Substitutions in a minibinder against urease subunit beta

The target was urease subunit beta, with the sequence: MSNNNYIVPGEYRVAEGEIEINAGREKTTIRVSNTGDRPIQVGSHIHFVEVNKELLFDRAEGIGRRLNIPSGTAARFEPGEEMEVELTELGGNREVFGISDLTNGSVDNKELILQRAKELGYKGVE

The starting minibinder had the sequence: GPYDFLLNFLDDPNADEPYELKMYIIEFRYSIRELEQEGKPENRKIIRRLKRNLRKAQRMLRRVQ

Structure prediction before any mutation:
């Protein structure tokens, strides 16, 4: 019960007592390019729209999603590398706070999230 | 191993950037929480190592904000 009241920046919450219904979780595959000059790692829990701005992908597809990789692991993008990754939907109440401050609320606010990403120079918006 | 990117986060050439530090802090917190919820005594050592690195990342973030 009390655990649902604590929010780590970037955390999404699962309501206490909620019966998990996993049948509707969508998977999508996107192509990601590291346009920077350094390796970039992305952890398994990160709201994908908010990842390092030098990663180029259809950034709208990252809204409400995270990497579909084992918890506690990461994907690594070498400079100039382009690869496909699979995303899965975030669970819980689907609210995200902090990280790059693109969301700070419901992931359903897609237009606002993308407008913020565009204004702040995140690649792959448009 | 599954925690290598967290245990070795200082090897990341971006580890002193504010975004990357926030990302690591989130991943540290999730991993510690999950390990504590498992409640296994054998996780005590890895939990302590992750908590040490979490505190280090938090100090680094304060210095660059």
């Amino acid at each position: 019960m009390s655990n649902n009241n604590y929010i780590v920046p970037g955390e999404y919450r699962v309501a206490e007592g909620e019966i998990e219904i996993n049948a509707g979780r969508e998977k999508t595959t996107i192509r990601v390019s590291n346009t920077g000059d350094r390796p970039i790692q992305v952890g398994s829990h990160i709201h994908f729209v908010e990842v390092n701005k030098e990663l180029l992908f259809d950034r709208a597809e990252g809204i409400g999603r995270r990497l579909n990789i084992p918890s506690g692991t990461a994907a690594r993008f070498e400079p100039g590398e382009e690869m496909e990754v699979e995303l899965t939907e975030l669970g819980g109440n689907r609210e995200v706070f902090g990280i790059s401050d693109l969301t700070n609320g419901s992931v359903d606010n897609k237009e606002l999230i993308l407008q913020r990403a565009k204004e702040l120079g995140y690649k792959g918006v448009e | 191993g599954p925690y290598d990117f967290l245990l070795n986060f200082l090897d990341d050439p971006n580890a002193d950037e504010p975004y990357e530090l926030k990302m690591y802090i989130i991943e540290f917190r999730y991993s510690i929480r999950e390990l504590e919820q498992e409640g296994k005594p054998e996780n005590r050592k890895i939990i302590r190592r992750l908590k040490r690195n979490l505190r280090k990342a938090q100090r680094m973030l304060r210095r660059v904000q």

All structures and binding effects described here were calculated, not measured.

Step 1 made E27→T/Y30→N in the binder's second helix. E27 had hydrogen-bonded to the backbone of target S44, H45 and I46 and to the H45 side chain, while Y30 had reached target E11, Y12 and H45. Computed binding fell sharply. T27 only grazed that loop, and N30 kept just H45. Threonine is probably too short to replace glutamate here. The starting design remained the parent sequence, the best design yet and the basis for each comparison.

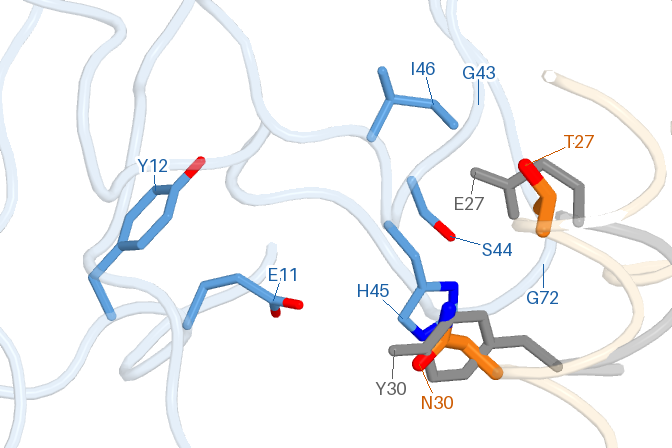
E27→T/Y30→N near target E11, Y12 and G43 to I46, with old side chains gray, new ones orange and target residues blue. These views use one predicted model apiece and draw its polar contacts as dashes; the text counts only contacts that most of the models share.

Step 2 tried Y3→F/E17→K/M23→A. Y3 had brushed target G72, loop residue E17 had no lasting partner, and M23 had rested against target I46. The variant was a much poorer predicted binder. F3 met G72 and A23 still met I46, but K17 sat near target R38. Repulsion between those positive charges, or the lost methionine bulk, may have been responsible.

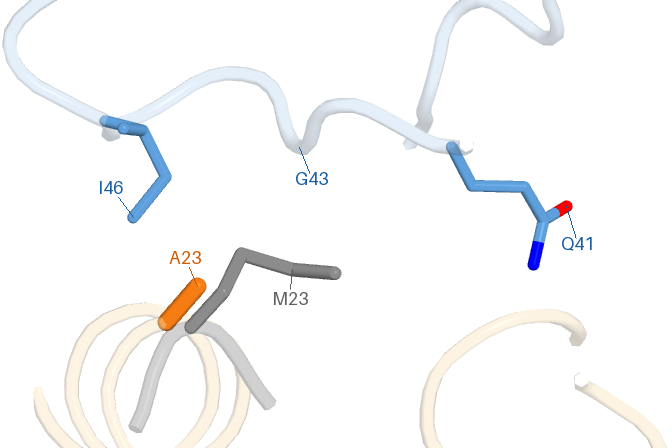
M23→A beside target Q41, G43 and I46.

In step 3, K22→L/I26→D/E27→Y replaced a lysine skirting target I99 and D101, an isoleucine against target P9, G10, I46 and I99, and the glutamate bonded to the S44 to I46 loop. The set was expected to hurt greatly, and no reliable binding pose emerged. Putting a charge against hydrophobic residues and removing the glutamate's bonds were both plausible causes.

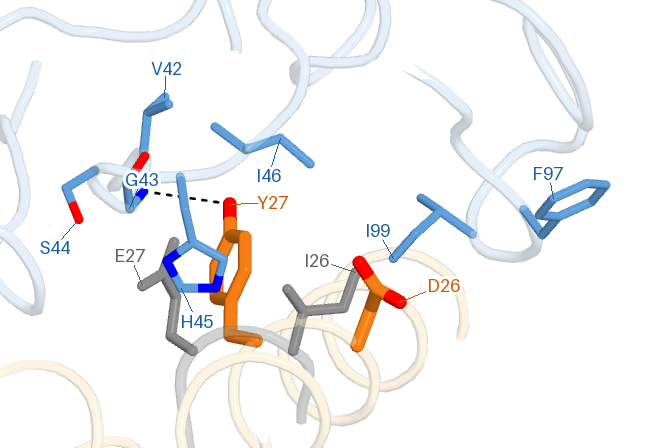
E27→Y/I26→D among target G43 to I46, F97 and I99.

Step 4 combined F5→L/P13→M/Y30→W. F5, in the first helix, had covered target Q41, G43, T73 and A74, P13 had met target R38 and P39, and Y30 had spanned target E11, Y12 and H45. Computed binding went far down. L5 retained only Q41 and A74, M13 lost proline's backbone bond to R38, and W30 kept only H45. Leucine may cover this patch less well than a flat ring.

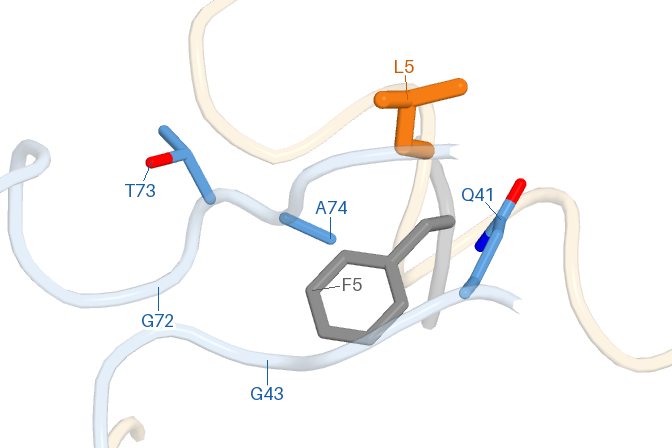
F5→L against target Q41, G43, G72, T73 and A74.

Step 5 was D12→T/E27→Q/R33→Q. D12 had lightly touched target P39 and Q41, E27 had held the target's H45 loop, and R33 had formed a salt bridge with target E11. This was a far poorer predicted binder, with no dependable pose. Glutamine has glutamate's length but not its charge, so the loop's backbone NH groups may prefer a carboxylate, though the other substitutions could also have contributed.

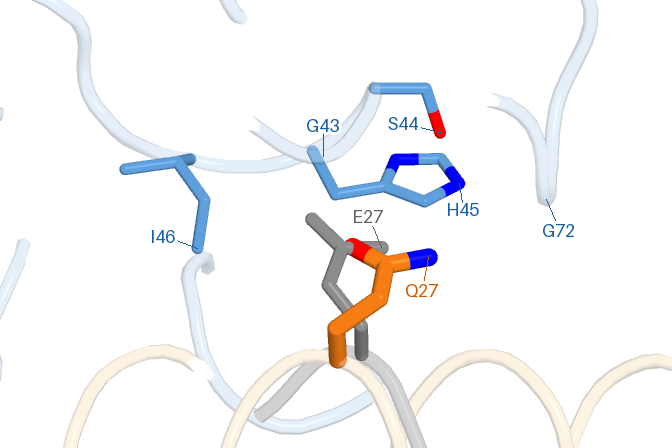
E27→Q at target G43, S44, H45, I46 and G72.

Step 6 introduced Y19→G/E34→D. Y19 had lain against target V51, N52 and I99, bonding to the N52 backbone, and E34 had hydrogen-bonded to target H45 and S71. The pair was expected to hurt badly. G19 lost touch with the target, and the shorter D34 reached only S71. Glycine probably left the surface uncovered and may have loosened the helix.

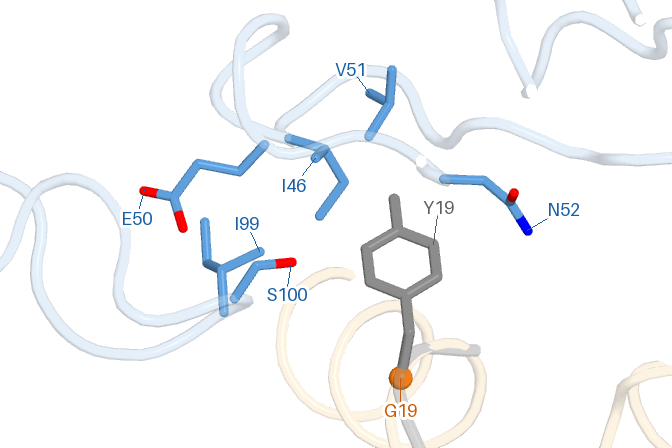
Y19→G near target V51, N52, I99 and S100.

For step 7 the substitutions were N14→Y/I26→H/R33→W. N14 had hydrogen-bonded to target R38 and P39, I26 had sat against target P9, G10, I46 and I99, and R33 had paired with target E11. Computed binding went down. Y14 touched R38 and P39 without bonding, W33 found no partner, and H26 met H45 and I46, bonding to the H45 backbone. That gain apparently could not offset the lost polar and hydrophobic contacts.

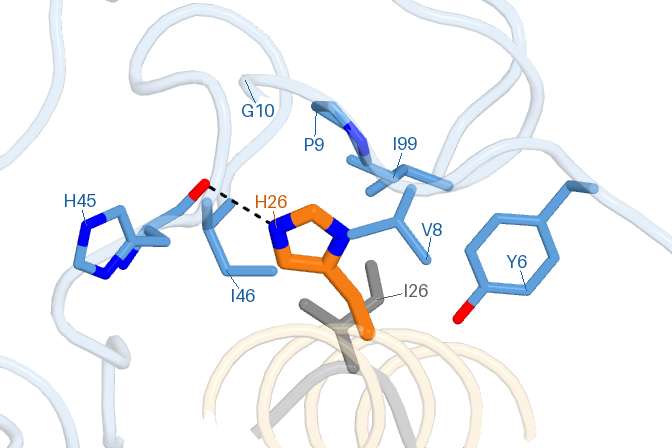
I26→H among target P9, G10, H45, I46 and I99.

Step 8 tested K22→R/E34→I/Q37→E. K22 had been at the fringe of target I99 and D101, E34 had bonded to target H45 and S71, and Q37 had made no persistent contact. A much poorer predicted binder resulted. R22 skimmed I99, E37 stayed free, and I34, whose side chain cannot hydrogen-bond, only grazed H45 and S71. Those missing bonds were the most visible possible cause.

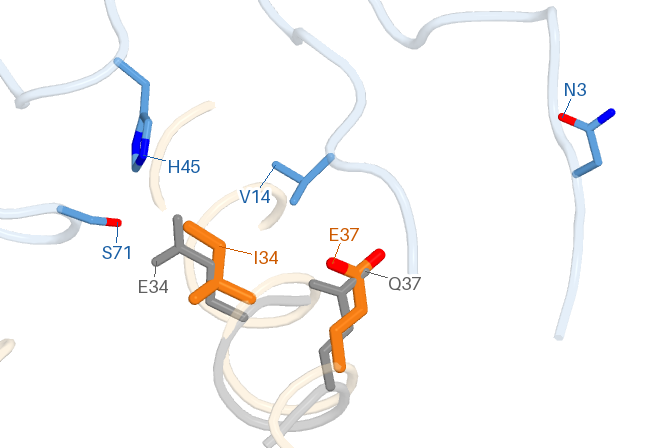
E34→I/Q37→E with target N3, V14, H45 and S71.

Step 9 made Y19→N/K22→H, replacing the ring against target V51, N52 and I99 and the lysine near target I99 and D101. Computed binding was essentially unchanged, and the parent sequence was kept. N19 hydrogen-bonded to target S100 and Y122, while H22 lay against I99 and bonded to its backbone. These new contacts seemingly compensated for the tyrosine.

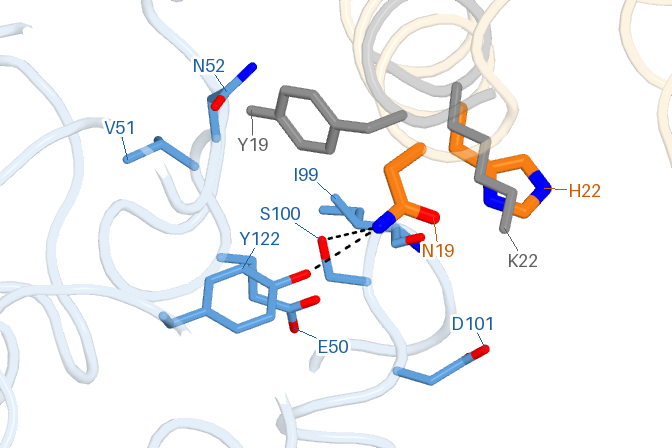
Y19→N/K22→H near target N52, I99, S100 and Y122.

In step 10, D12→T/Q37→E changed a loop residue that brushed target P39 and Q41 and a helix residue with no regular partner. Computed binding dropped steeply. T12 gained a hydrogen bond to Q41 and E37 remained unengaged, so the contacts did not explain the loss.

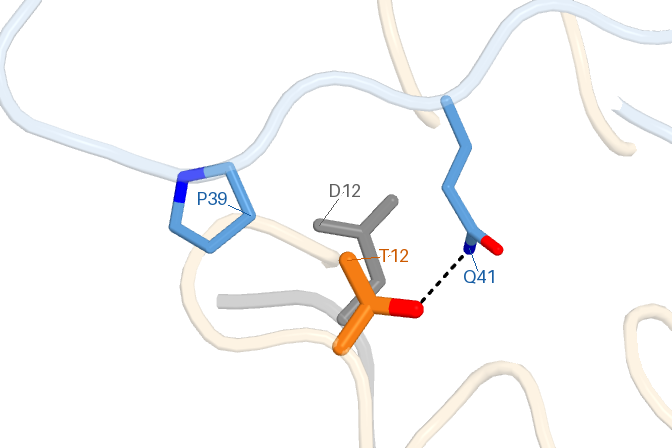
D12→T beside target P39 and Q41.

Step 11 applied R29→W/Y30→Q. R29 had leaned on target V8, and Y30 had contacted target E11, Y12 and H45. The pair was expected to hurt. W29 added target M1 to its contact with V8, while Q30 retained only H45. Extra contact at the target's probably mobile N-terminus may have been worth less than a ring beside H45.

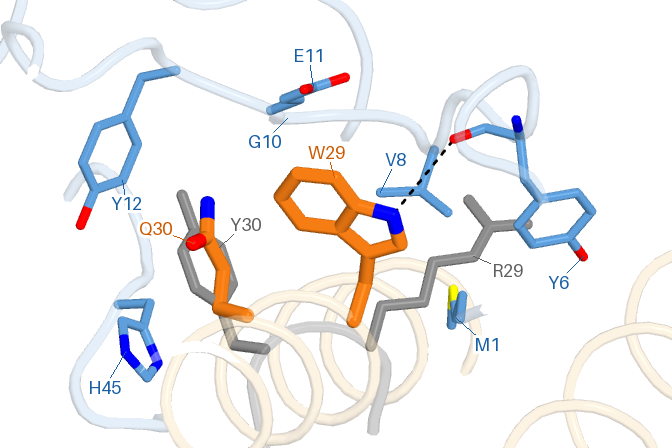
Y30→Q/R29→W near target M1, V8, E11, Y12 and H45.

Step 12 was M23→S/E34→S, at the methionine against target I46 and the glutamate bonded to target H45 and S71. Computed binding went down a long way. S23 still touched I46, but S34 no longer reached the target. Serine probably offered too little hydrophobic surface at one site and too little length at the other.

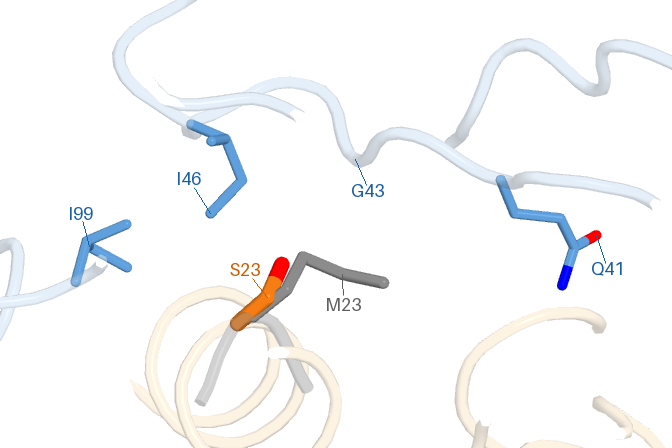
M23→S near target Q41, G43, I46 and I99.

Step 13 brought together N14→Y/Y24→Q/E27→L. The old residues had all formed hydrogen bonds: N14 to target R38 and P39, Y24 to target Q41, and E27 to target S44, H45 and I46. The variant was a far poorer predicted binder and could not be placed on the target with confidence. Leucine cannot accept the loop's hydrogen bonds, a likely part of the cost.

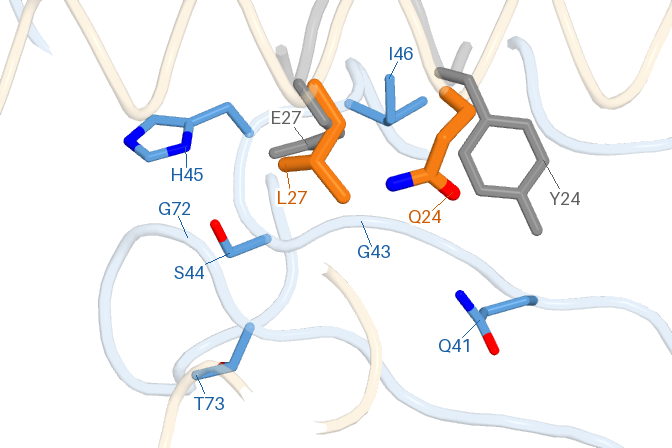
E27→L/Y24→Q beside target Q41 and G43 to I46.

Step 14 tried Y19→W/E20→Q/Y30→F. Y19 had contacted target V51, N52 and I99, E20 had bonded to N52, and Y30 had met target E11, Y12 and H45. Computed binding went up, and this became the parent sequence. W19 lay against V51 and N52 and bonded to target S100 and the E50 backbone. Q20 bonded to the target's Q41 backbone, and binder M23 gained contact with Q41 and V42. F30 kept only H45, suggesting that the E11 and Y12 contacts were dispensable. The larger ring and redirected bonds may have seated the helix better, but no single substitution could be credited.

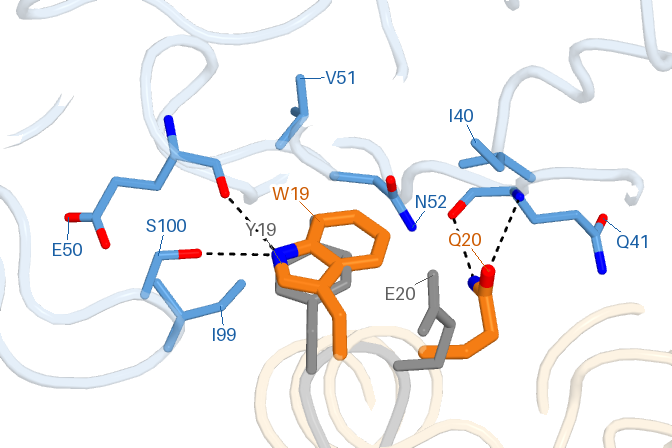
Y19→W/E20→Q among target Q41, E50, V51, N52 and S100.

Step 15 made W19→Y/E27→N in this new parent sequence. W19 had bonded to target E50 and S100, and E27 to target S44 and H45. The pair was expected to hurt severely. Y19 bonded to the target's N52 backbone instead, and N27 kept the backbone bonds but lost the one to the H45 side chain. Binder M23 also left Q41 and V42. Both the smaller ring and the shorter, neutral amide could have mattered.

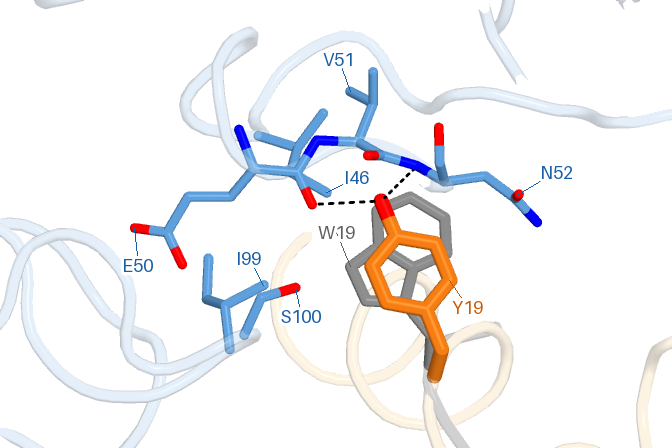
W19→Y near target E50, V51, N52 and S100, with the old binder overlaid on the new pose.

Step 16 combined P13→W/N14→I/W19→N. P13 had touched target P39, N14 had met target R38 and bonded to the P39 backbone, and W19 had engaged target E50 to N52 and S100. Computed binding fell heavily. W13 covered R38 and P39, I14 lost the hydrogen bond, and N19 only skimmed target I99. Asparagine did not recover its step 9 bonds, perhaps because H22 was absent or the neighboring residues had changed.

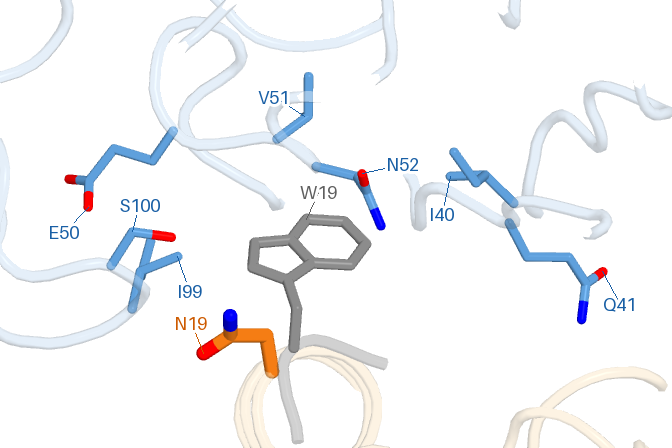
W19→N near target E50, V51, N52, I99 and S100.

Step 17 tested P2→T/I26→F. P2 had grazed target S71, G72 and T73, and I26 in this parent sequence had rested only on target I46. The variant was a better predicted binder and was carried forward. F26 spanned target H45, I46 and I99, T2 settled against G72, and binder Y3 formed a backbone-to-backbone bond with G72, although binder E34 lost its bond to H45. Fuller hydrophobic packing and a better-seated N-terminus may both have contributed.

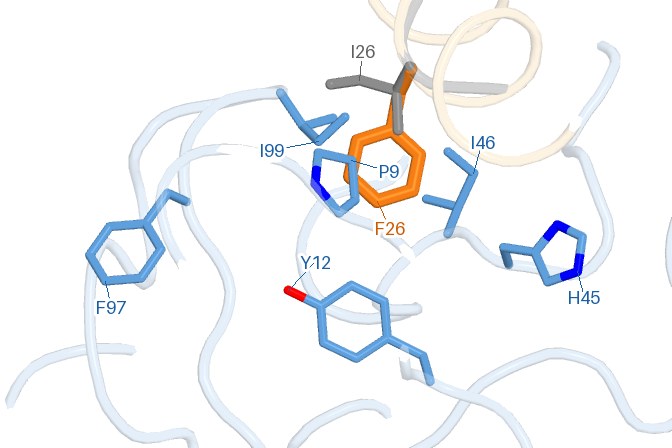
I26→F among target H45, I46 and I99, with the old binder overlaid on the new pose.

The step 17 design was the best overall, a better predicted binder than the start, with a confidently modelled interface. It carried P2→T/Y19→W/E20→Q/I26→F/Y30→F, giving the sequence: GTYDFLLNFLDDPNADEPWQLKMYIFEFRFSIRELEQEGKPENRKIIRRLKRNLRKAQRMLRRVQ

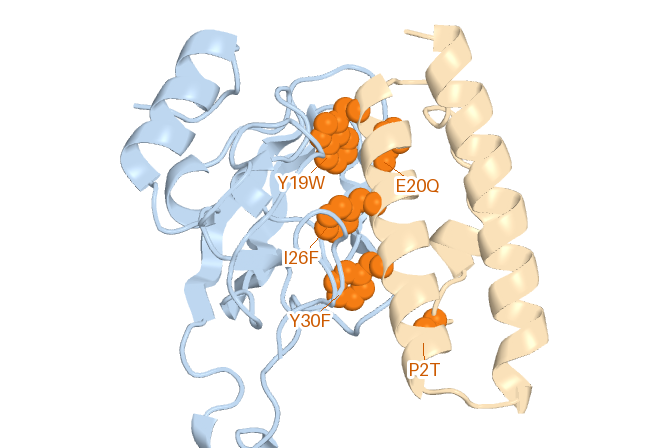
The whole final complex, with the target pale blue, the binder pale orange and side chains that differ from the start as orange spheres.

The predictions favor a helix that presents glutamate at binder position 27 to the target's S44 to I46 loop, since every variant replacing it fared far worse. Around it they favor hydrophobic bulk: methionine at 23 against target Q41, V42 and I46, phenylalanine at 26 across target H45, I46 and I99, and phenylalanine at 30 on H45. At binder position 19 they favor tryptophan, which covers target E50 to N52 and bonds to S100, alongside Q20 and Y24 bonding to target Q41. Nearer the binder's N-terminus, they favor T2 and Y3 at target G72, an aromatic ring at 5 over target G43, T73 and A74, and P13 and N14 at target R38 and P39.

The predictions argue against small residues at binder position 23, polar or charged ones at 26, glycine at 19, replacing E34, and positive charge near target R38. Every substitution was tested in company with others, so these preferences remain inferences.